Mutational analysis of a nanobody designed against UPF0147 protein ENM88_06095

The target is UPF0147 protein ENM88_06095 from Thermofilum.

Target sequence: MAEMPIQIRQALELLKQIADDRGVPRNIRRVATESIEVLLDPKMSPGLKAATVISKLDEVSMDPNTPLFARTKIWQVTSLLEQVKDM

Starting nanobody (VHH), numbered sequentially along the chain: EVQLVESGGGLVQPGGSLRLSCTASGMISNRYLIGWYRQAPGNQRELAATISSGDETTYADSVKGRFTISRDKNTVYLQMNSLKPEDTAVYYCHLLQRVRPGVVADYWGQGTQVTVSS

Predicted complex (target, then binder):
């Protein structure tokens, strides 16, 4: 029986908070939604899910217009996902 | 649109067992995570167990080995064995899904009370 790493489960929760937060710019909320879709893809391995989402989030985290509170949650998500491996 | 209906809660003695059911009605996509959260009075809602559309499972450390989540079509079950007073809580069914490309939504059930008391 396959396991979903707890880090991915925790990442999903933080991403949903970003996606639902009207104080977060629309482009950042869209990236959060796309990241959730990646993490929910049954065809992707946990490591591929994590790498794909980290790549998407790194792009928005470098944007100087990203609010600090959103950047903090994005950093938390990437930190969690960096722990995920396909072994 | 999507509705989640829980059942199976109740009063049980320590060491007993209960089986919770959650039936999802409405449009369920092929990309989702569904499961059980629980909340005791005065506490934050916490994860108990989840299962994905790819049958990947996650358990909280506090329930691992005692609870088993399973899925049959649009119904998700939580078999709860070796129940402890600490398991007393309202158990909520939760669905997170991609409804369609670019649209993600989540849904909560109304909850079912589980009470473990001698």
């Amino acid at each position: 029986m396959a396991e979903m790493p707890i880090q991915i489960r925790q990442a999903l929760e933080l991403l949903k908070q970003i996606a639902d937060d009207r104080g977060v710019p629309r482009n950042i909320r869209r990236v959060a939604t796309e990241s959730i879709e990646v993490l929910l893809d049954p065809k992707m391995s946990p490591g591929l899910k994590a790498a794909t989402v980290i790549s998407k989030l790194d792009e928005v985290s470098m944007d100087p217009n990203t609010p600090l509170f959103a950047r903090t949650k994005i950093w938390q998500v990437t930190s969690l996902l960096e722990q995920v491996k396909d072994m | 649109e999507v509705q989640l209906v829980e059942s199976g809660g109740g009063l049980v003695q320590p060491g007993g067992s209960l089986r919770l059911s959650c039936t999802a009605s409405g449009m369920i996509s092929n990309r989702y995570l569904i499961g059980w959260y629980r909340q005791a009075p005065g506490n934050q809602r916490e994860l108990a167990a989840t299962i994905s559309s790819g049958d990947e499972t996650t358990y909280a450390d506090s329930v691992k080995g005692r609870f088993t989540i399973s899925r049959d079509k649009n119904t998700v079950y939580l078999q709860m064995n070796s129940l402890k007073p600490e398991d007393t809580a309202v158990y909520y069914c939760h669905l997170l899904q991609r409804v369609r490309p670019g649209v993600v939504a989540d849904y909560w059930g109304q909850g079912t009370q589980v009470t473990v008391s001698s």

All structures and binding effects described here are predicted by computation and have not been measured experimentally.

(1) The mutant Y32M/T57K/P101N ranks far worse than the starting design, which remains the parent sequence. In the parent, Thr57 of CDR2 forms backbone-to-backbone hydrogen bonds with target Ala2 and Met4, while binder Tyr32 and Pro101 only graze target Leu40 and Glu37, respectively. The mutant cannot be placed reliably on the target, so its contacts are unknown, and the loss cannot be assigned to any one mutation.

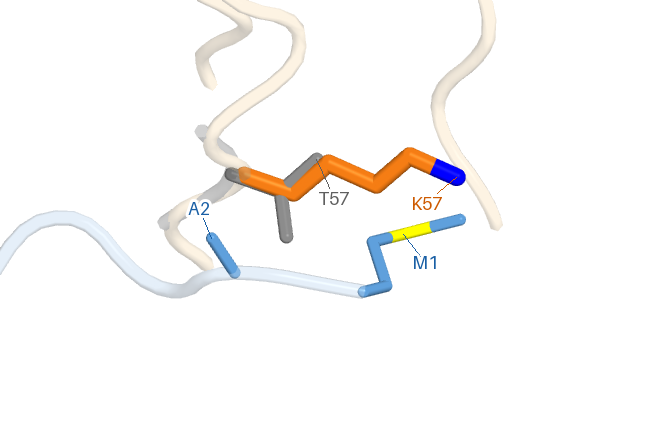
T57K overlaid on the parent pose near target Met1 and Ala2, with the old side chain in gray, the new one in orange and target residues in blue. In every panel, a dashed line is a polar contact in that particular model; the text follows the consensus of the predictions, so the two can differ.

(2) With A105E in CDR3, predicted affinity decreases. Binder Ala105 makes only marginal contact with target Lys16. A glutamate might be expected to pair with that lysine, but no dependable model of the complex emerges, and the parent's contacts do not explain the decrease.

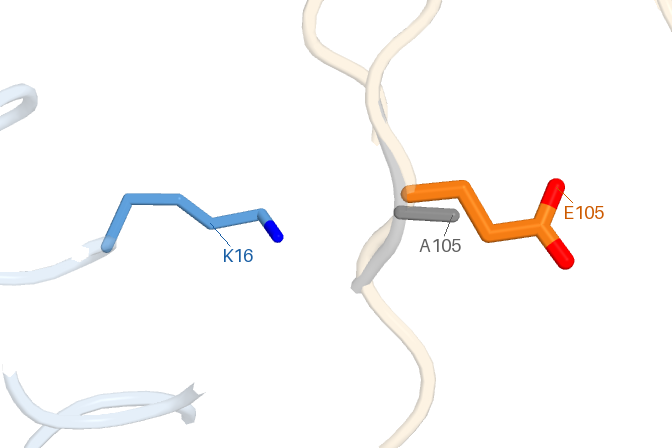
A105E beside target Lys16.

(3) V104T, also in CDR3, ranks worse. Binder Val104 lies against target Lys16, Thr33 and Ile36, all in helices. Threonine has nearly the same shape but replaces a methyl group with a hydroxyl, which is probably costly to bury against this largely aliphatic patch. The mutant's placement is too uncertain to confirm this.

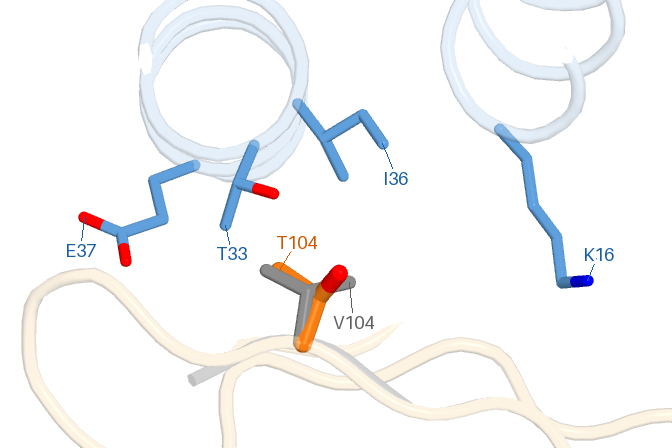
V104T with target Lys16, Thr33, Ile36 and Glu37.

(4) Combining N30D, S53G and A105E produces a large increase in predicted affinity, and this mutant becomes the parent sequence. In CDR1, Asp30 rests against target Pro42, which Asn30 only brushes. In CDR2, Gly53 keeps the serine's slight contact with target Pro42 and loses that with Leu40. Binder Glu105 remains at the fringe of target Lys16, without a salt bridge. Since A105E alone is unfavorable, the gain presumably depends on one or both of the other mutations, although these small contact changes do not account for its size.

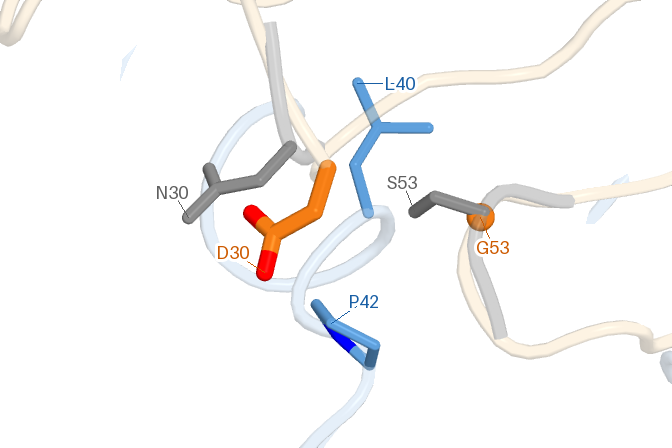
N30D and S53G near target Leu40 and Pro42.

(5) The mutant R31L/Y32A/D106H ranks far worse than the new parent. Binder Arg31, in CDR1, forms a salt bridge with target Asp41, donates a hydrogen bond to the Glu37 backbone and lies against Leu40. Binder Asp106, in CDR3, pairs with target Lys16, while Tyr32 is peripheral. Leucine and histidine cannot reproduce the two charge pairs, which may contribute to the loss, but the mutant has no reliable bound structure and the three effects cannot be separated.

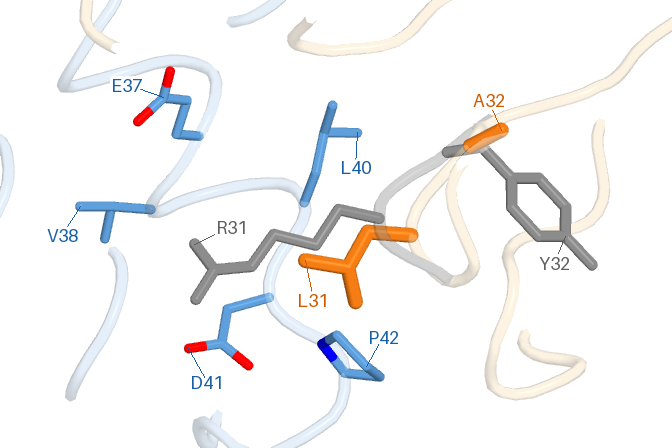
R31L and Y32A overlaid on the parent pose, with target Glu37, Val38, Leu40, Asp41 and Pro42.

(6) P101I sharply decreases predicted affinity. Binder Pro101 scarcely reaches target Glu37, so direct contact offers little explanation, and the mutant's binding mode is unresolved. Proline restricts the backbone and may hold CDR3 in a shape that presents the neighboring Gly102 and Val104 to the target.

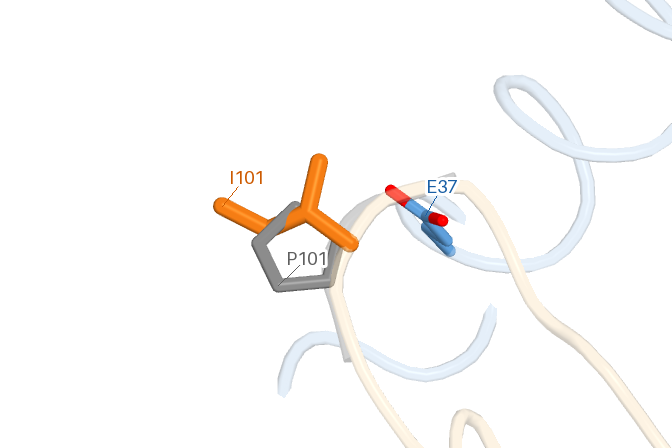
P101I next to target Glu37.

(7) Y32H, T50I and E105K together leave the ranking essentially unchanged, and the parent sequence is kept. The modelled nanobody, however, adopts a different pose. In the parent, binder Tyr32, Thr50 and Glu105 lightly touch target Leu40, Arg9 and Lys16, respectively. In the mutant, His32 grazes target Trp75, Ile50 packs against target Leu68 and Thr72, and Lys105 forms a salt bridge with target Glu82. The similar rank therefore says little about whether the original site tolerates these mutations.

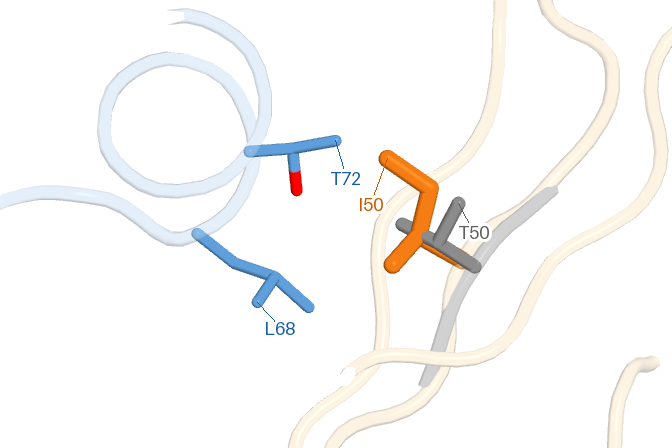
T50I near target Leu68 and Thr72, with the parent nanobody superimposed on the mutant's pose.

(8) On its own, Y32H ranks far worse. Binder Tyr32 has only a glancing contact with target Leu40, and the histidine mutant yields no trustworthy complex. The contacts do not explain so large an effect; histidine may instead alter the conformation of CDR1.

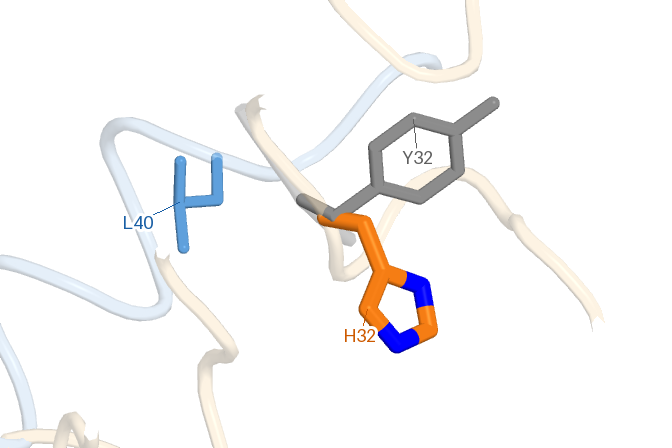
Y32H overlaid on the parent pose beside target Leu40.

(9) For D30N/D55G/L96F, predicted affinity decreases greatly. In the parent, Leu96 of CDR3 sits against target Leu12, Lys16 and Leu40, Asp30 rests on target Pro42, and Asp55 of CDR2 skims target Met1 and Ala2. A rigid phenyl ring may fit poorly where leucine sits, and D30N reverses part of mutant 4. With three mutations and no credible placement on the target, neither explanation is established.

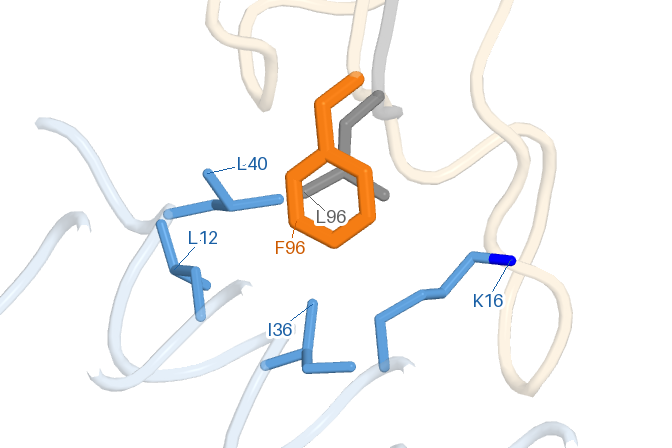
L96F among target Leu12, Lys16, Ile36 and Leu40.

(10) The CDR3 mutation R98V ranks better and is carried into the parent sequence. Binder Arg98 lies against target Glu37 without forming a salt bridge, and Val98 preserves that packing. A compact side chain may supply the same contact without the cost of immobilizing a long, flexible one. Elsewhere, binder Thr58 gains contact with target Arg9, while binder Arg31 loses its hydrogen bond to the target Glu37 backbone and binder Leu96 loses its packing against target Leu12.

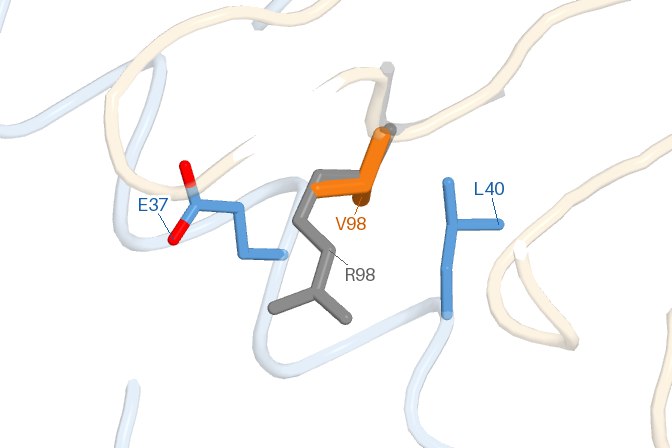
R98V with target Glu37 and Leu40.

(11) D55N makes no appreciable difference to predicted affinity and is not retained. Aspartate and asparagine alike sit at the edge of target Met1 and Ala2, suggesting that the charge at this CDR2 position matters little.

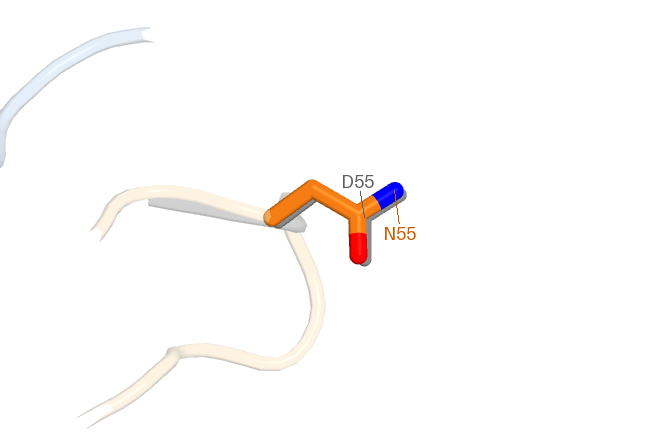
D55N, with no target residue near enough to be shown.

(12) With T58L in CDR2, predicted affinity increases, and the mutant becomes the parent sequence. Binder Thr58 packs only against target Arg9 in the preceding parent, whereas Leu58 reaches both Ile6 and Arg9. The larger nonpolar side chain probably covers more of the helical surface formed by the isoleucine and the aliphatic stem of the arginine.

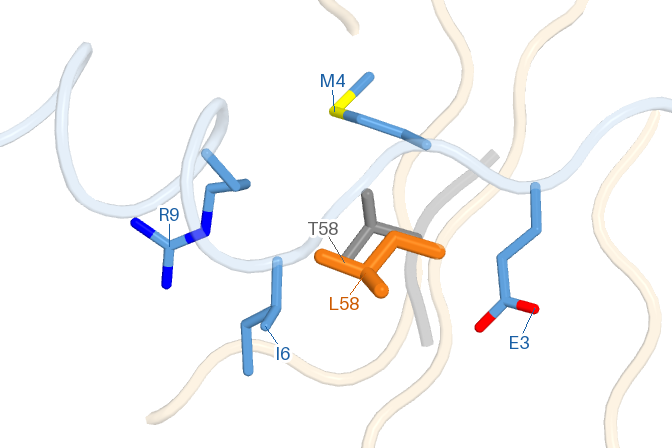
T58L with target Glu3, Met4, Ile6 and Arg9.

(13) The mutant D55N/T57R/G102L ranks about level with the parent and is not adopted. Binder Arg57 keeps the backbone hydrogen bonds to target Ala2 and Met4, as is plausible for bonds that do not use the side chain, but both this position and binder Ile51 lose their packing against target Met1. Binder Leu102 keeps the glycine's backbone hydrogen bond to target Glu37 and adds contacts with target Arg30 and Glu34. Binder Asn55 stays peripheral. The gains and losses may offset one another.

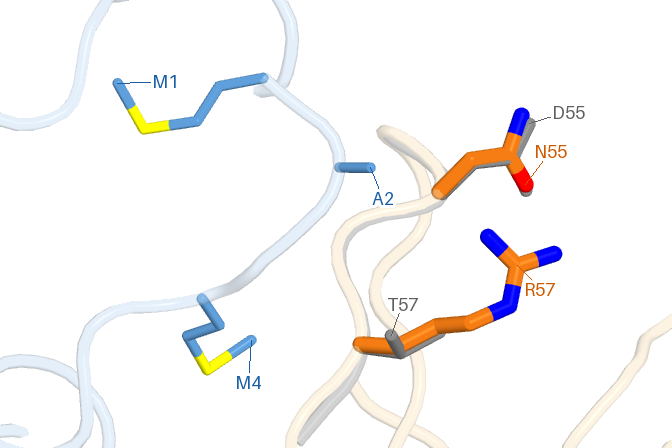
T57R and D55N near target Met1, Ala2 and Met4.

(14) L33Q, G102V and D106R together cause a steep decrease in predicted affinity. In the parent, Leu33 of CDR1 lies against target Met4 and Arg9, the Gly102 backbone bonds to target Glu37, and Asp106 pairs with target Lys16. Glutamine puts a polar amide at a packing position, branched valine may strain the loop, and arginine would face Lys16 with a like charge, although target Asp20 is also close. Any of these could contribute, and the mutant's position on the target remains uncertain.

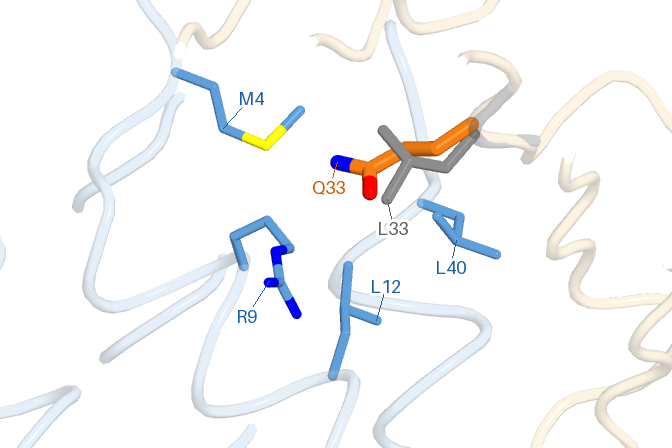
L33Q overlaid on the parent pose, with target Met4, Arg9, Leu12 and Leu40.

(15) Y32S leaves predicted affinity about the same, and the parent sequence stands. Like tyrosine, binder Ser32 only just reaches target Leu40. The aromatic ring thus appears dispensable in this background, so the loss in mutant 8 may reflect something particular to histidine or to that earlier parent.

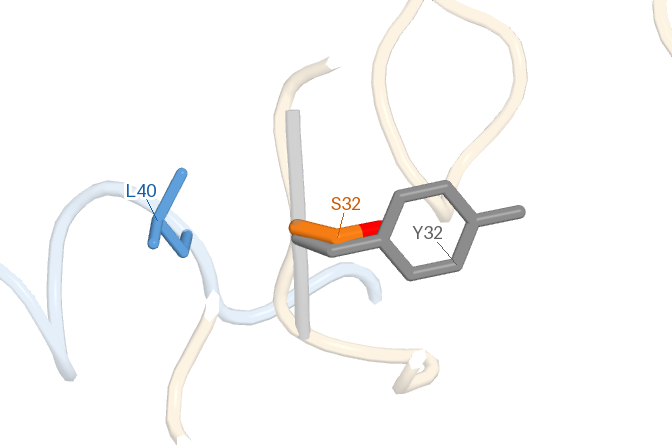
Y32S beside target Leu40.

(16) The combination D30N/R31Y/L96F ranks worse. Binder Tyr31 keeps the arginine's packing against target Leu40 and Asp41 and extends to Glu37 and Pro42, while binder residue 30 remains marginal. Binder Phe96 retains target Lys16 and Leu40 but exchanges Leu12 for Ile36. Elsewhere in the binder, Leu33 gains target Leu40 and Asp106 no longer lies close to target Asp20, but Gly102 loses its hydrogen bond to target Glu37. The phenylalanine may displace CDR3, which would also fit mutant 9, though neither mutant isolates it.

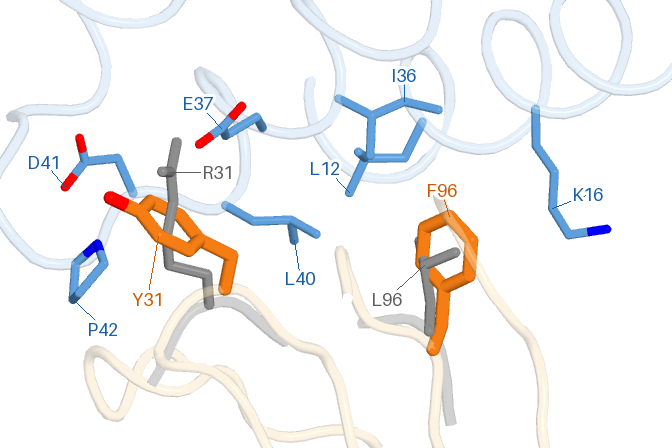
R31Y and L96F with target Leu12, Lys16, Ile36, Glu37, Leu40, Asp41 and Pro42.

The best design overall is mutant 12, which carries N30D, S53G, T58L, R98V and A105E. It ranks far better than the starting nanobody, and its interface is predicted with confidence.

Final sequence: EVQLVESGGGLVQPGGSLRLSCTASGMISDRYLIGWYRQAPGNQRELAATISGGDETLYADSVKGRFTISRDKNTVYLQMNSLKPEDTAVYYCHLLQVVRPGVVEDYWGQGTQVTVSS

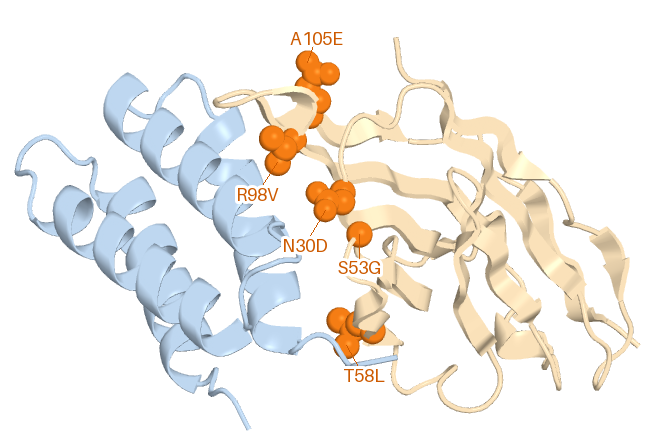
The final complex, with the target in pale blue, the nanobody in pale orange and side chains that differ from the start as orange spheres.

The predictions favor a binder that covers the target's helices with aliphatic side chains: Leu33 and Leu58 around target Met4, Ile6 and Arg9, Leu96 against target Leu12, Lys16 and Leu40, Val98 on target Glu37, and Val104 against target Lys16, Thr33 and Ile36. Single mutations support the choices at binder positions 58, 98 and 104. Polar contacts surround this core, with backbone hydrogen bonds from binder Thr57 to target Ala2 and Met4 and from binder Gly102 to target Glu37. Binder Glu56, Lys64 and Asp106 form salt bridges with target Lys49, Glu3 and Lys16, respectively. Binder Arg31 packs against target Leu40 and Asp41, without its earlier salt bridge.

In the binder, Asp30, Gly53 and Glu105 are favored as a set, although Glu105 alone is not. The predictions argue against threonine at 104, isoleucine in place of Pro101 and a lone histidine substitution at 32. On the weaker evidence of combined mutations, they also disfavor phenylalanine at 96, glutamine at 33 and loss of the acidic side chain at 106.